# Mutations in a minibinder against a Methylobacterium CBS domain-containing protein

Target, a CBS domain-containing protein from Methylobacterium: MENSDASGRGAALHYIRADRTVRDAVRLLSRPGSDALVVIDGRPDSDGAIVGLLTERDIFRALTAGGLEVLDALVWTLARADFAAVDVGLAPQERLAAFCRHRTEHLAVMDGFALRSVESIWDCLAAPSARTAAPGP

Starting binder: MNKIFKKLFEFLFEYGGPNENYHPIVMRLFKRGVEAEEEGYVLSKEEAYELVEEIGEDMKAYGVIESLEEFLEKLFKLVDETYEEIKREQ

Modelled complex:
Amino acid sequence: MENSDASGRGAALHYIRADRTVRDAVRLLSRPGSDALVVIDGRPDSDGAIVGLLTERDIFRALTAGGLEVLDALVWTLARADFAAVDVGLAPQERLAAFCRHRTEHLAVMDGFALRSVESIWDCLAAPSARTAAPGP
Amino acid sequence: MNKIFKKLFEFLFEYGGPNENYHPIVMRLFKRGVEAEEEGYVLSKEEAYELVEEIGEDMKAYGVIESLEEFLEKLFKLVDETYEEIKREQ
């Protein structure tokens, strides 16, 4: 069952099972519109609990430390469980401050227990409501 | 993975050390290497030169290198050596 990205505005969520390889993660990150992967517990008796986030920077860091052998590592070994999260009700301008406060390029946007989106700081800055009109001539 | 991609990754990882600022460039190359492996695509020597030039220009634009010519000289030599190794193994 594929995750749909037809949720309107906002980036589609891209999931990967914790027991997949880094090679699989690289493949998914090659697709357009993928800023980060949501690592989930894929065990049959779990409801896809979020294990952590995995970004290109995380994979790069692992490659510099462990070399190409990292491609065969399981995703859960790299996933960052300490990802920053905000409530869906947080105002957009407050989300930018959250990026700065957490010193992070990605935020998980949560509605209670539900992950609604993963925002990149660059998508946040590109949104029309976040742009400031340039001074006219 | 193609021997040329492995050699390029090893070079770039050693070149940058702990600097993560150029990771998008290296990861783009890495994604290409994984894709080529899955498709069974063998990068030609001429394509490797073009790839190295692309990498060098991106690295200069990111401010990671100061001399494109010096950087490319090292990578072109690596390409030459790698493809000579491949030729001898055939």

Nothing here was measured experimentally; all structures and binding effects are computational predictions.

## Step 1: H23Q and K31Q

Both mutations fell in the binder's second helix. H23 lay against target E56, R57 and F60. K31 formed a salt bridge with target E56, touched S30 and hydrogen-bonded to the L29 backbone.

The binding prediction for the pair was a large loss, so the starting design remained the parent, the best design so far. No reliable complex was modelled, and the two effects could not be separated.

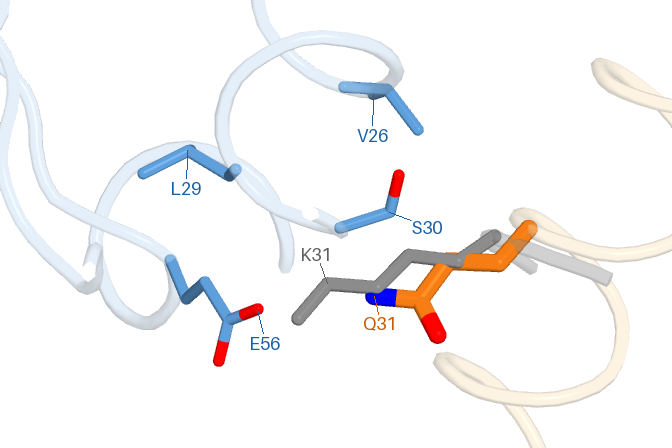
K31Q by target V26, L29, S30 and E56, with the old side chain gray, the new one orange and the target blue. Only one of the repeated predictions is pictured each time, with dashes for its possible hydrogen bonds; the text counts only contacts that most of the models share.

## Step 2: H23E and E38A

Binder H23 sat beside target E56, R57 and F60, while E38, farther along helix 2, paired with target R27. Predicted association was favored over the parent, and both mutations were carried forward.

E23 formed a salt bridge with target R57 and still touched F60. A38 stayed against target R27, which gained a salt bridge with binder E35 and a contact with binder V34. The rearranged charge pairs may have helped, but neither mutation could be credited alone.

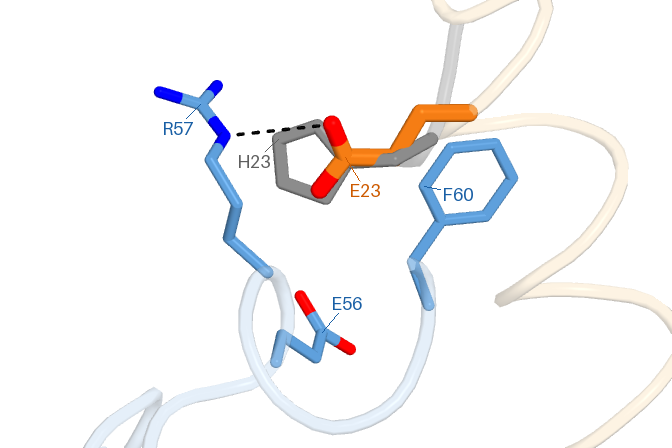
H23E beside target E56, R57 and F60.

## Step 3: M27S

Binder M27, in helix 2, rested on target I59 and F60. Serine was predicted to make a much poorer binder and was dropped. No dependable binding geometry emerged; a short polar side chain probably could not cover this hydrophobic patch.

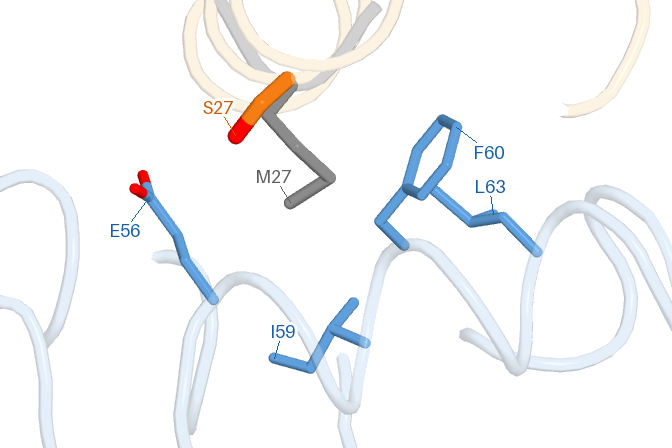
M27S overlaid on the parent's pose, near target I59 and F60.

## Step 4: E37R

Late in helix 2, binder E37 formed a salt bridge with target R23. The computed result for arginine was a large loss, and the parent stayed. The variant could not be placed reliably, plausibly because an attractive pair had become two positive charges.

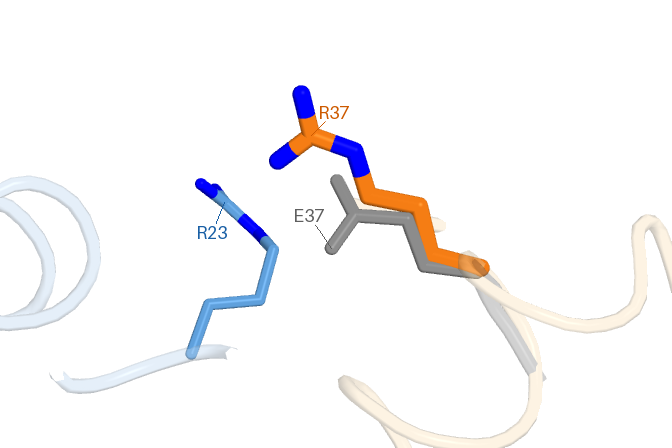
E37R overlaid on the parent's pose, by target R23.

## Step 5: E20S

Binder E20, in the loop before helix 2, touched target F60. With serine, predicted association was on par with the parent, which was retained. S20 made no consistent target contact, and binder V34 lost contact with target R27. Both contacts appeared dispensable.

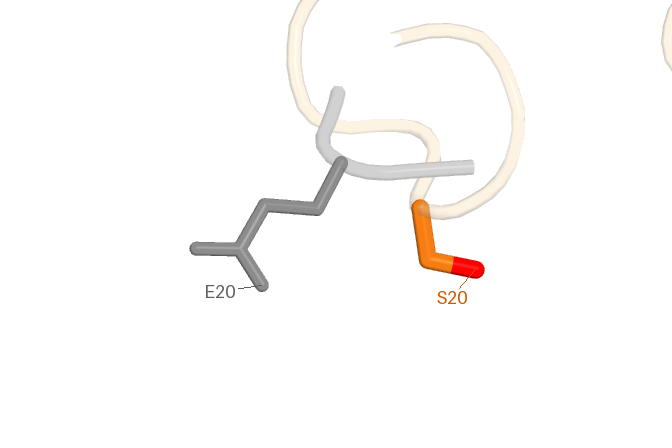
E20S with the parent overlaid on the new pose and no target residue close enough to draw.

## Step 6: F9I and M27Q

Binder F9, in helix 1, lay against target L63 and L68, while M27 covered target I59 and F60. Together the mutations were predicted to leave a far poorer binder, and neither was kept. There was no trustworthy complex to inspect, but either could have weakened hydrophobic packing.

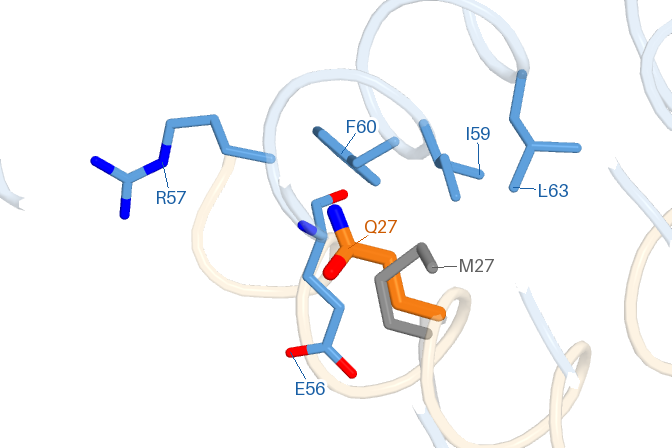
M27Q overlaid on the parent's pose, near target I59, F60 and L63.

## Step 7: K31Q

Binder K31 touched target V26, L29 and S30 and paired with E56. The prediction for glutamine alone was a large loss, so lysine stayed. The model gave no reliable arrangement. Glutamine perhaps could not reproduce lysine's fit and polar contacts, which might also account for step 1.

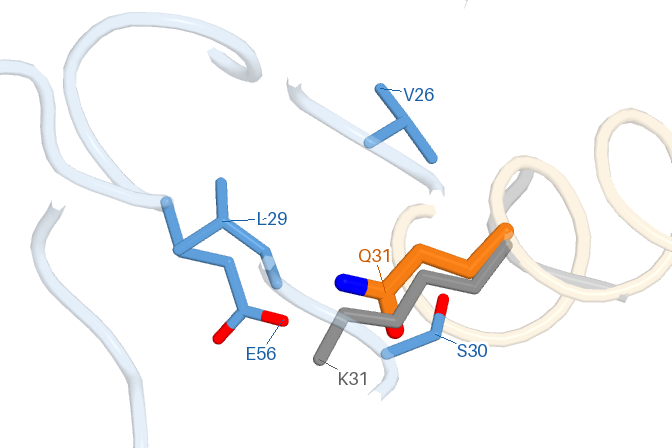
K31Q overlaid on the parent's pose, by target L29, S30 and E56.

## Step 8: V34F

Binder V34, in helix 2, nestled against target V26 and R27. With phenylalanine, predicted association was strongly disfavored relative to the parent, and valine remained. The binding geometry was uncertain; the aromatic ring was probably too bulky for the space between the helices.

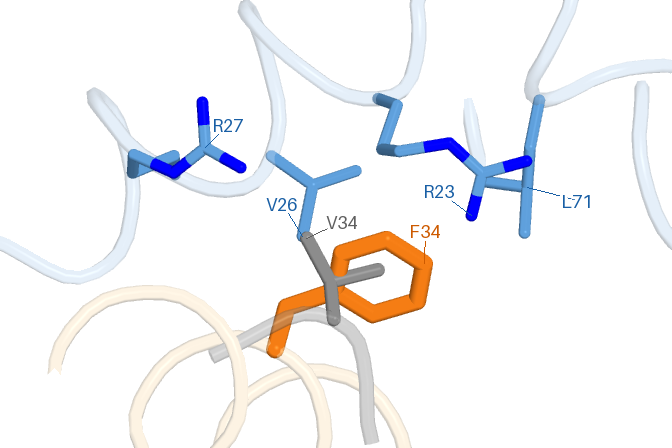
V34F among target R23, V26, R27 and L71.

## Step 9: M27Q

Binder M27, against target I59 and F60, now became glutamine on its own. This was predicted to make a much poorer binder, with no settled placement, and was discarded. Glutamine is about as long as methionine, so polarity was the likely problem. The loss in step 6 therefore said little about F9I.

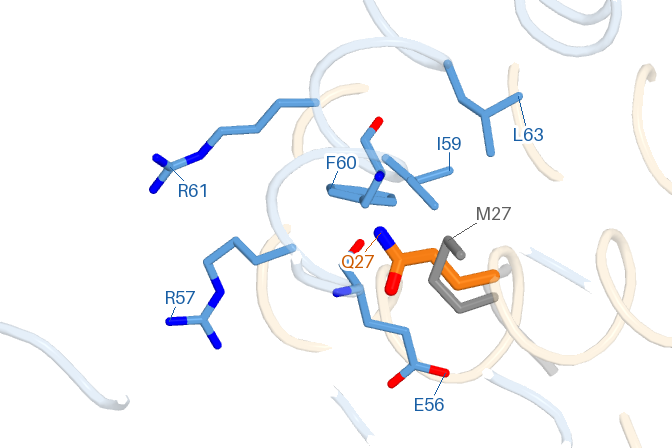
M27Q overlaid on the parent's pose, near target E56, I59, F60 and L63.

## Step 10: M27V and E35I

In helix 2, M27 contacted target I59 and F60, and E35 paired with target R27. The computed outcome was a large loss, leaving the parent in place. No convincing complex formed. Valine may have lacked methionine's reach, and isoleucine could not make a salt bridge, but their shares were unresolved.

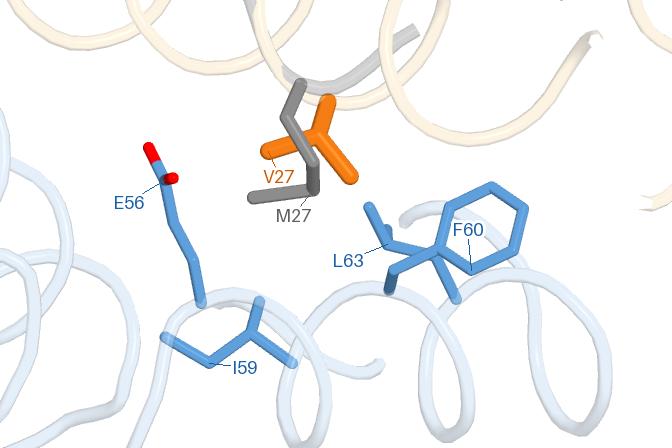
M27V overlaid on the parent's pose, near target I59 and F60.

## Step 11: K31E

This mutation reversed the charge of binder K31, the partner of target E56. Predicted association was heavily disfavored, and the parent was kept. Although no reliable contacts emerged, glutamate would be expected to repel target E56 and could not donate a hydrogen bond to the nearby backbone.

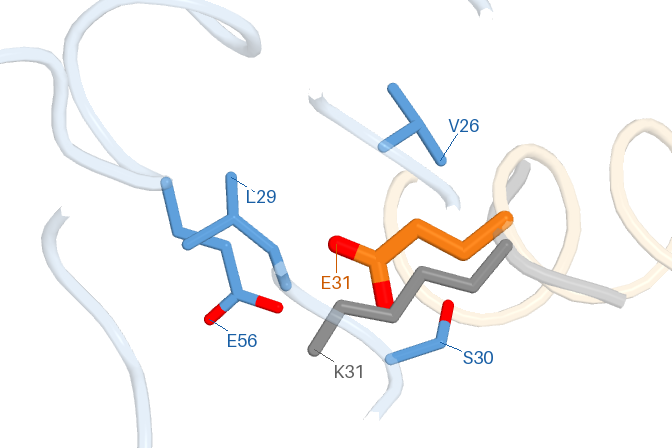
K31E overlaid on the parent's pose, by target L29, S30 and E56.

## Step 12: F13M

Binder F13, in helix 1, touched target L63 and T64. Methionine was predicted to make a better binder and joined the parent. M13 touched only target T64, so the contacts did not explain the gain. A flexible chain may simply have fitted more easily than a ring.

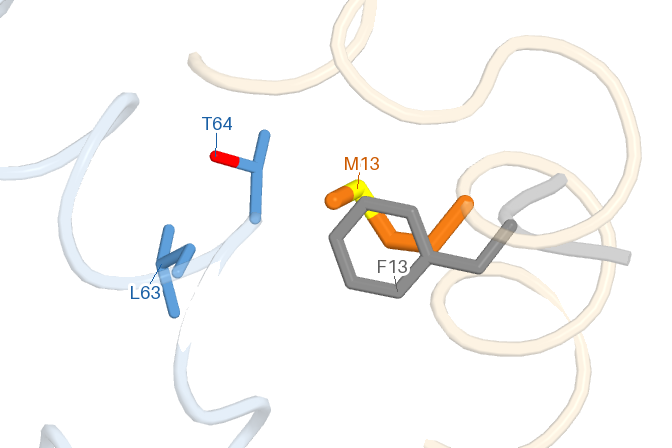
F13M beside target L63 and T64.

## Step 13: F30V

Binder F30, in helix 2, reached target V26, L63, L68 and L71. The binding prediction for valine was a gain, and it was carried forward.

V30 touched only target L63, but binder F9 now reached target G67, and binder V34 reached target L71. Around target E56, binder K31 lost packing but kept its salt bridge, and the like-charged binder E23 came close. Removing the ring may have let the helices seat better overall.

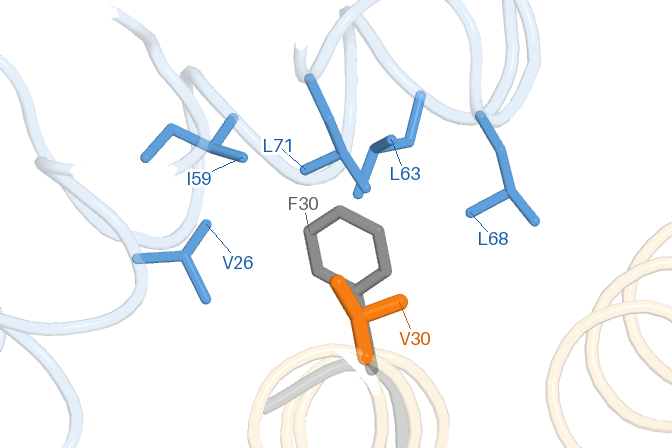
F30V among target V26, L63, L68 and L71.

## Step 14: K6N and K31H

Binder K6, in helix 1, touched target L68, while K31 bonded to target E56 and the L29 backbone. Predicted association for the double mutant matched that of the parent, which stayed.

N6 still touched target L68. H31 hydrogen-bonded to target S30, E56 and the V26 backbone, and binder V30 gained contact with target V26. These bonds may have replaced lysine's, suggesting that a salt bridge was not essential in this setting.

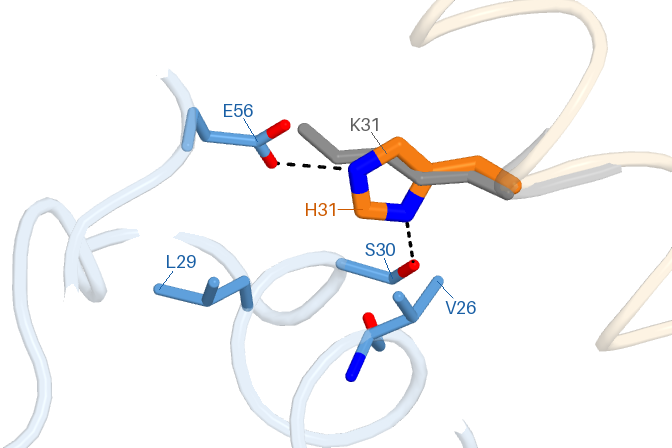
K31H among target V26, L29, S30 and E56.

## Step 15: V30I

Binder V30 contacted only target L63. Isoleucine was predicted to leave binding essentially unchanged and was not adopted. I30 also reached target V26, while binder M27 lost a contact with target L63, possibly an even trade.

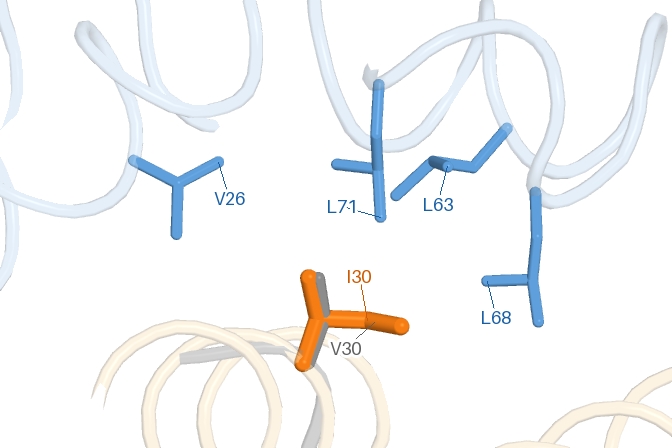
V30I near target V26, L63, L68 and L71.

## Step 16: E23H

Binder E23 paired with target R57, touched F60 and sat near E56. The prediction for restoring histidine was no appreciable change, so glutamate stayed.

H23 touched all three without the salt bridge, and binder E20 gained packing against target F60 and R61. Losing an attraction and a repulsion together may have balanced out. This cast doubt on H23E as the source of the gain in step 2, although the parent had since changed.

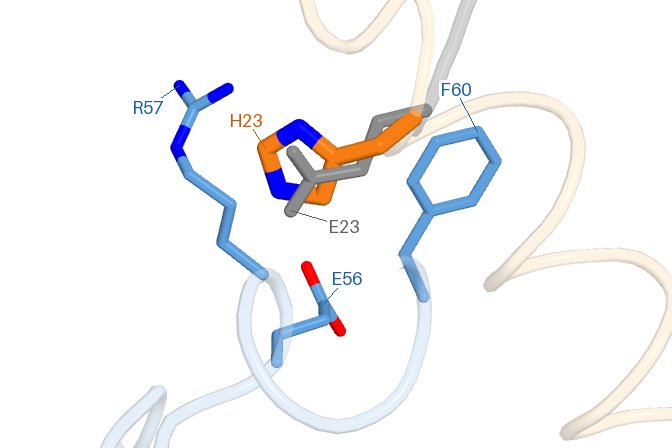
E23H beside target E56, R57 and F60.

## Step 17: P18S

Binder P18, in the loop, rested against target T64. With serine, modelled association was on par with the parent, and proline was retained. S18 kept the same contact, suggesting that proline's rigidity was not needed.

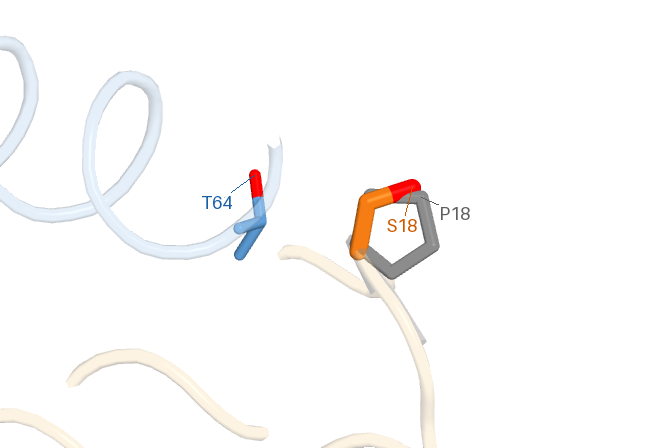
P18S next to target T64.

## Step 18: E23N

Asparagine removed the charge of binder E23, which lay by target E56, R57 and F60. It was predicted to leave an equivalent binder, and the parent stood. N23 touched only target F60, as binder Y22 now did too. The salt bridge to target R57 again seemed to offer little net benefit.

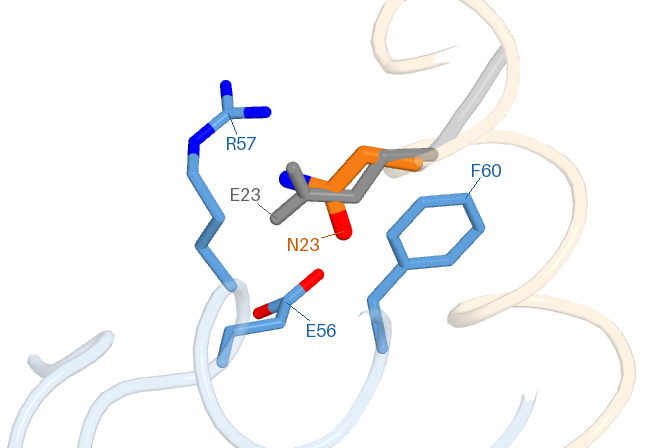
E23N beside target E56, R57 and F60.

## The resulting design

The best design carried F13M, H23E, F30V and E38A. It was predicted to bind far better than the start, with a confidently modelled interface.

Final binder: MNKIFKKLFEFLMEYGGPNENYEPIVMRLVKRGVEAEAEGYVLSKEEAYELVEEIGEDMKAYGVIESLEEFLEKLFKLVDETYEEIKREQ

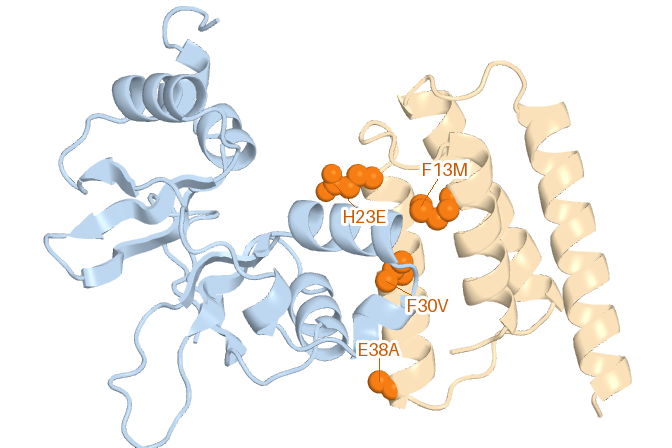
The final complex, with the target pale blue, the binder pale orange and side chains that differ from the start as orange spheres.

## What this target wants from a binder

The predictions favored a hydrophobic center carried by binder helix 2. Position 27 was best served by long, nonpolar methionine against target I59, F60 and L63. Compact side chains suited its neighbors: valine or isoleucine at 30, facing target L63, and valine at 34, facing target V26 and L71. From helix 1, F9 covered target L63 and L68, and methionine was preferred to phenylalanine at 13, beside target T64.

Around this center, the predictions favored glutamate at binder position 37 for target R23, and a hydrogen-bond donor at 31 able to engage target E56 and the nearby backbone. Lysine served, as did histidine alongside K6N. Binder E35 and E39 paired with target R27, though neither was tested alone. Binder positions 18, 20 and 23 were more tolerant.

The binder changes to avoid, by these predictions, were short or polar residues at 27, phenylalanine at 30 and especially 34, glutamine or glutamate at 31, and a positive charge at 37.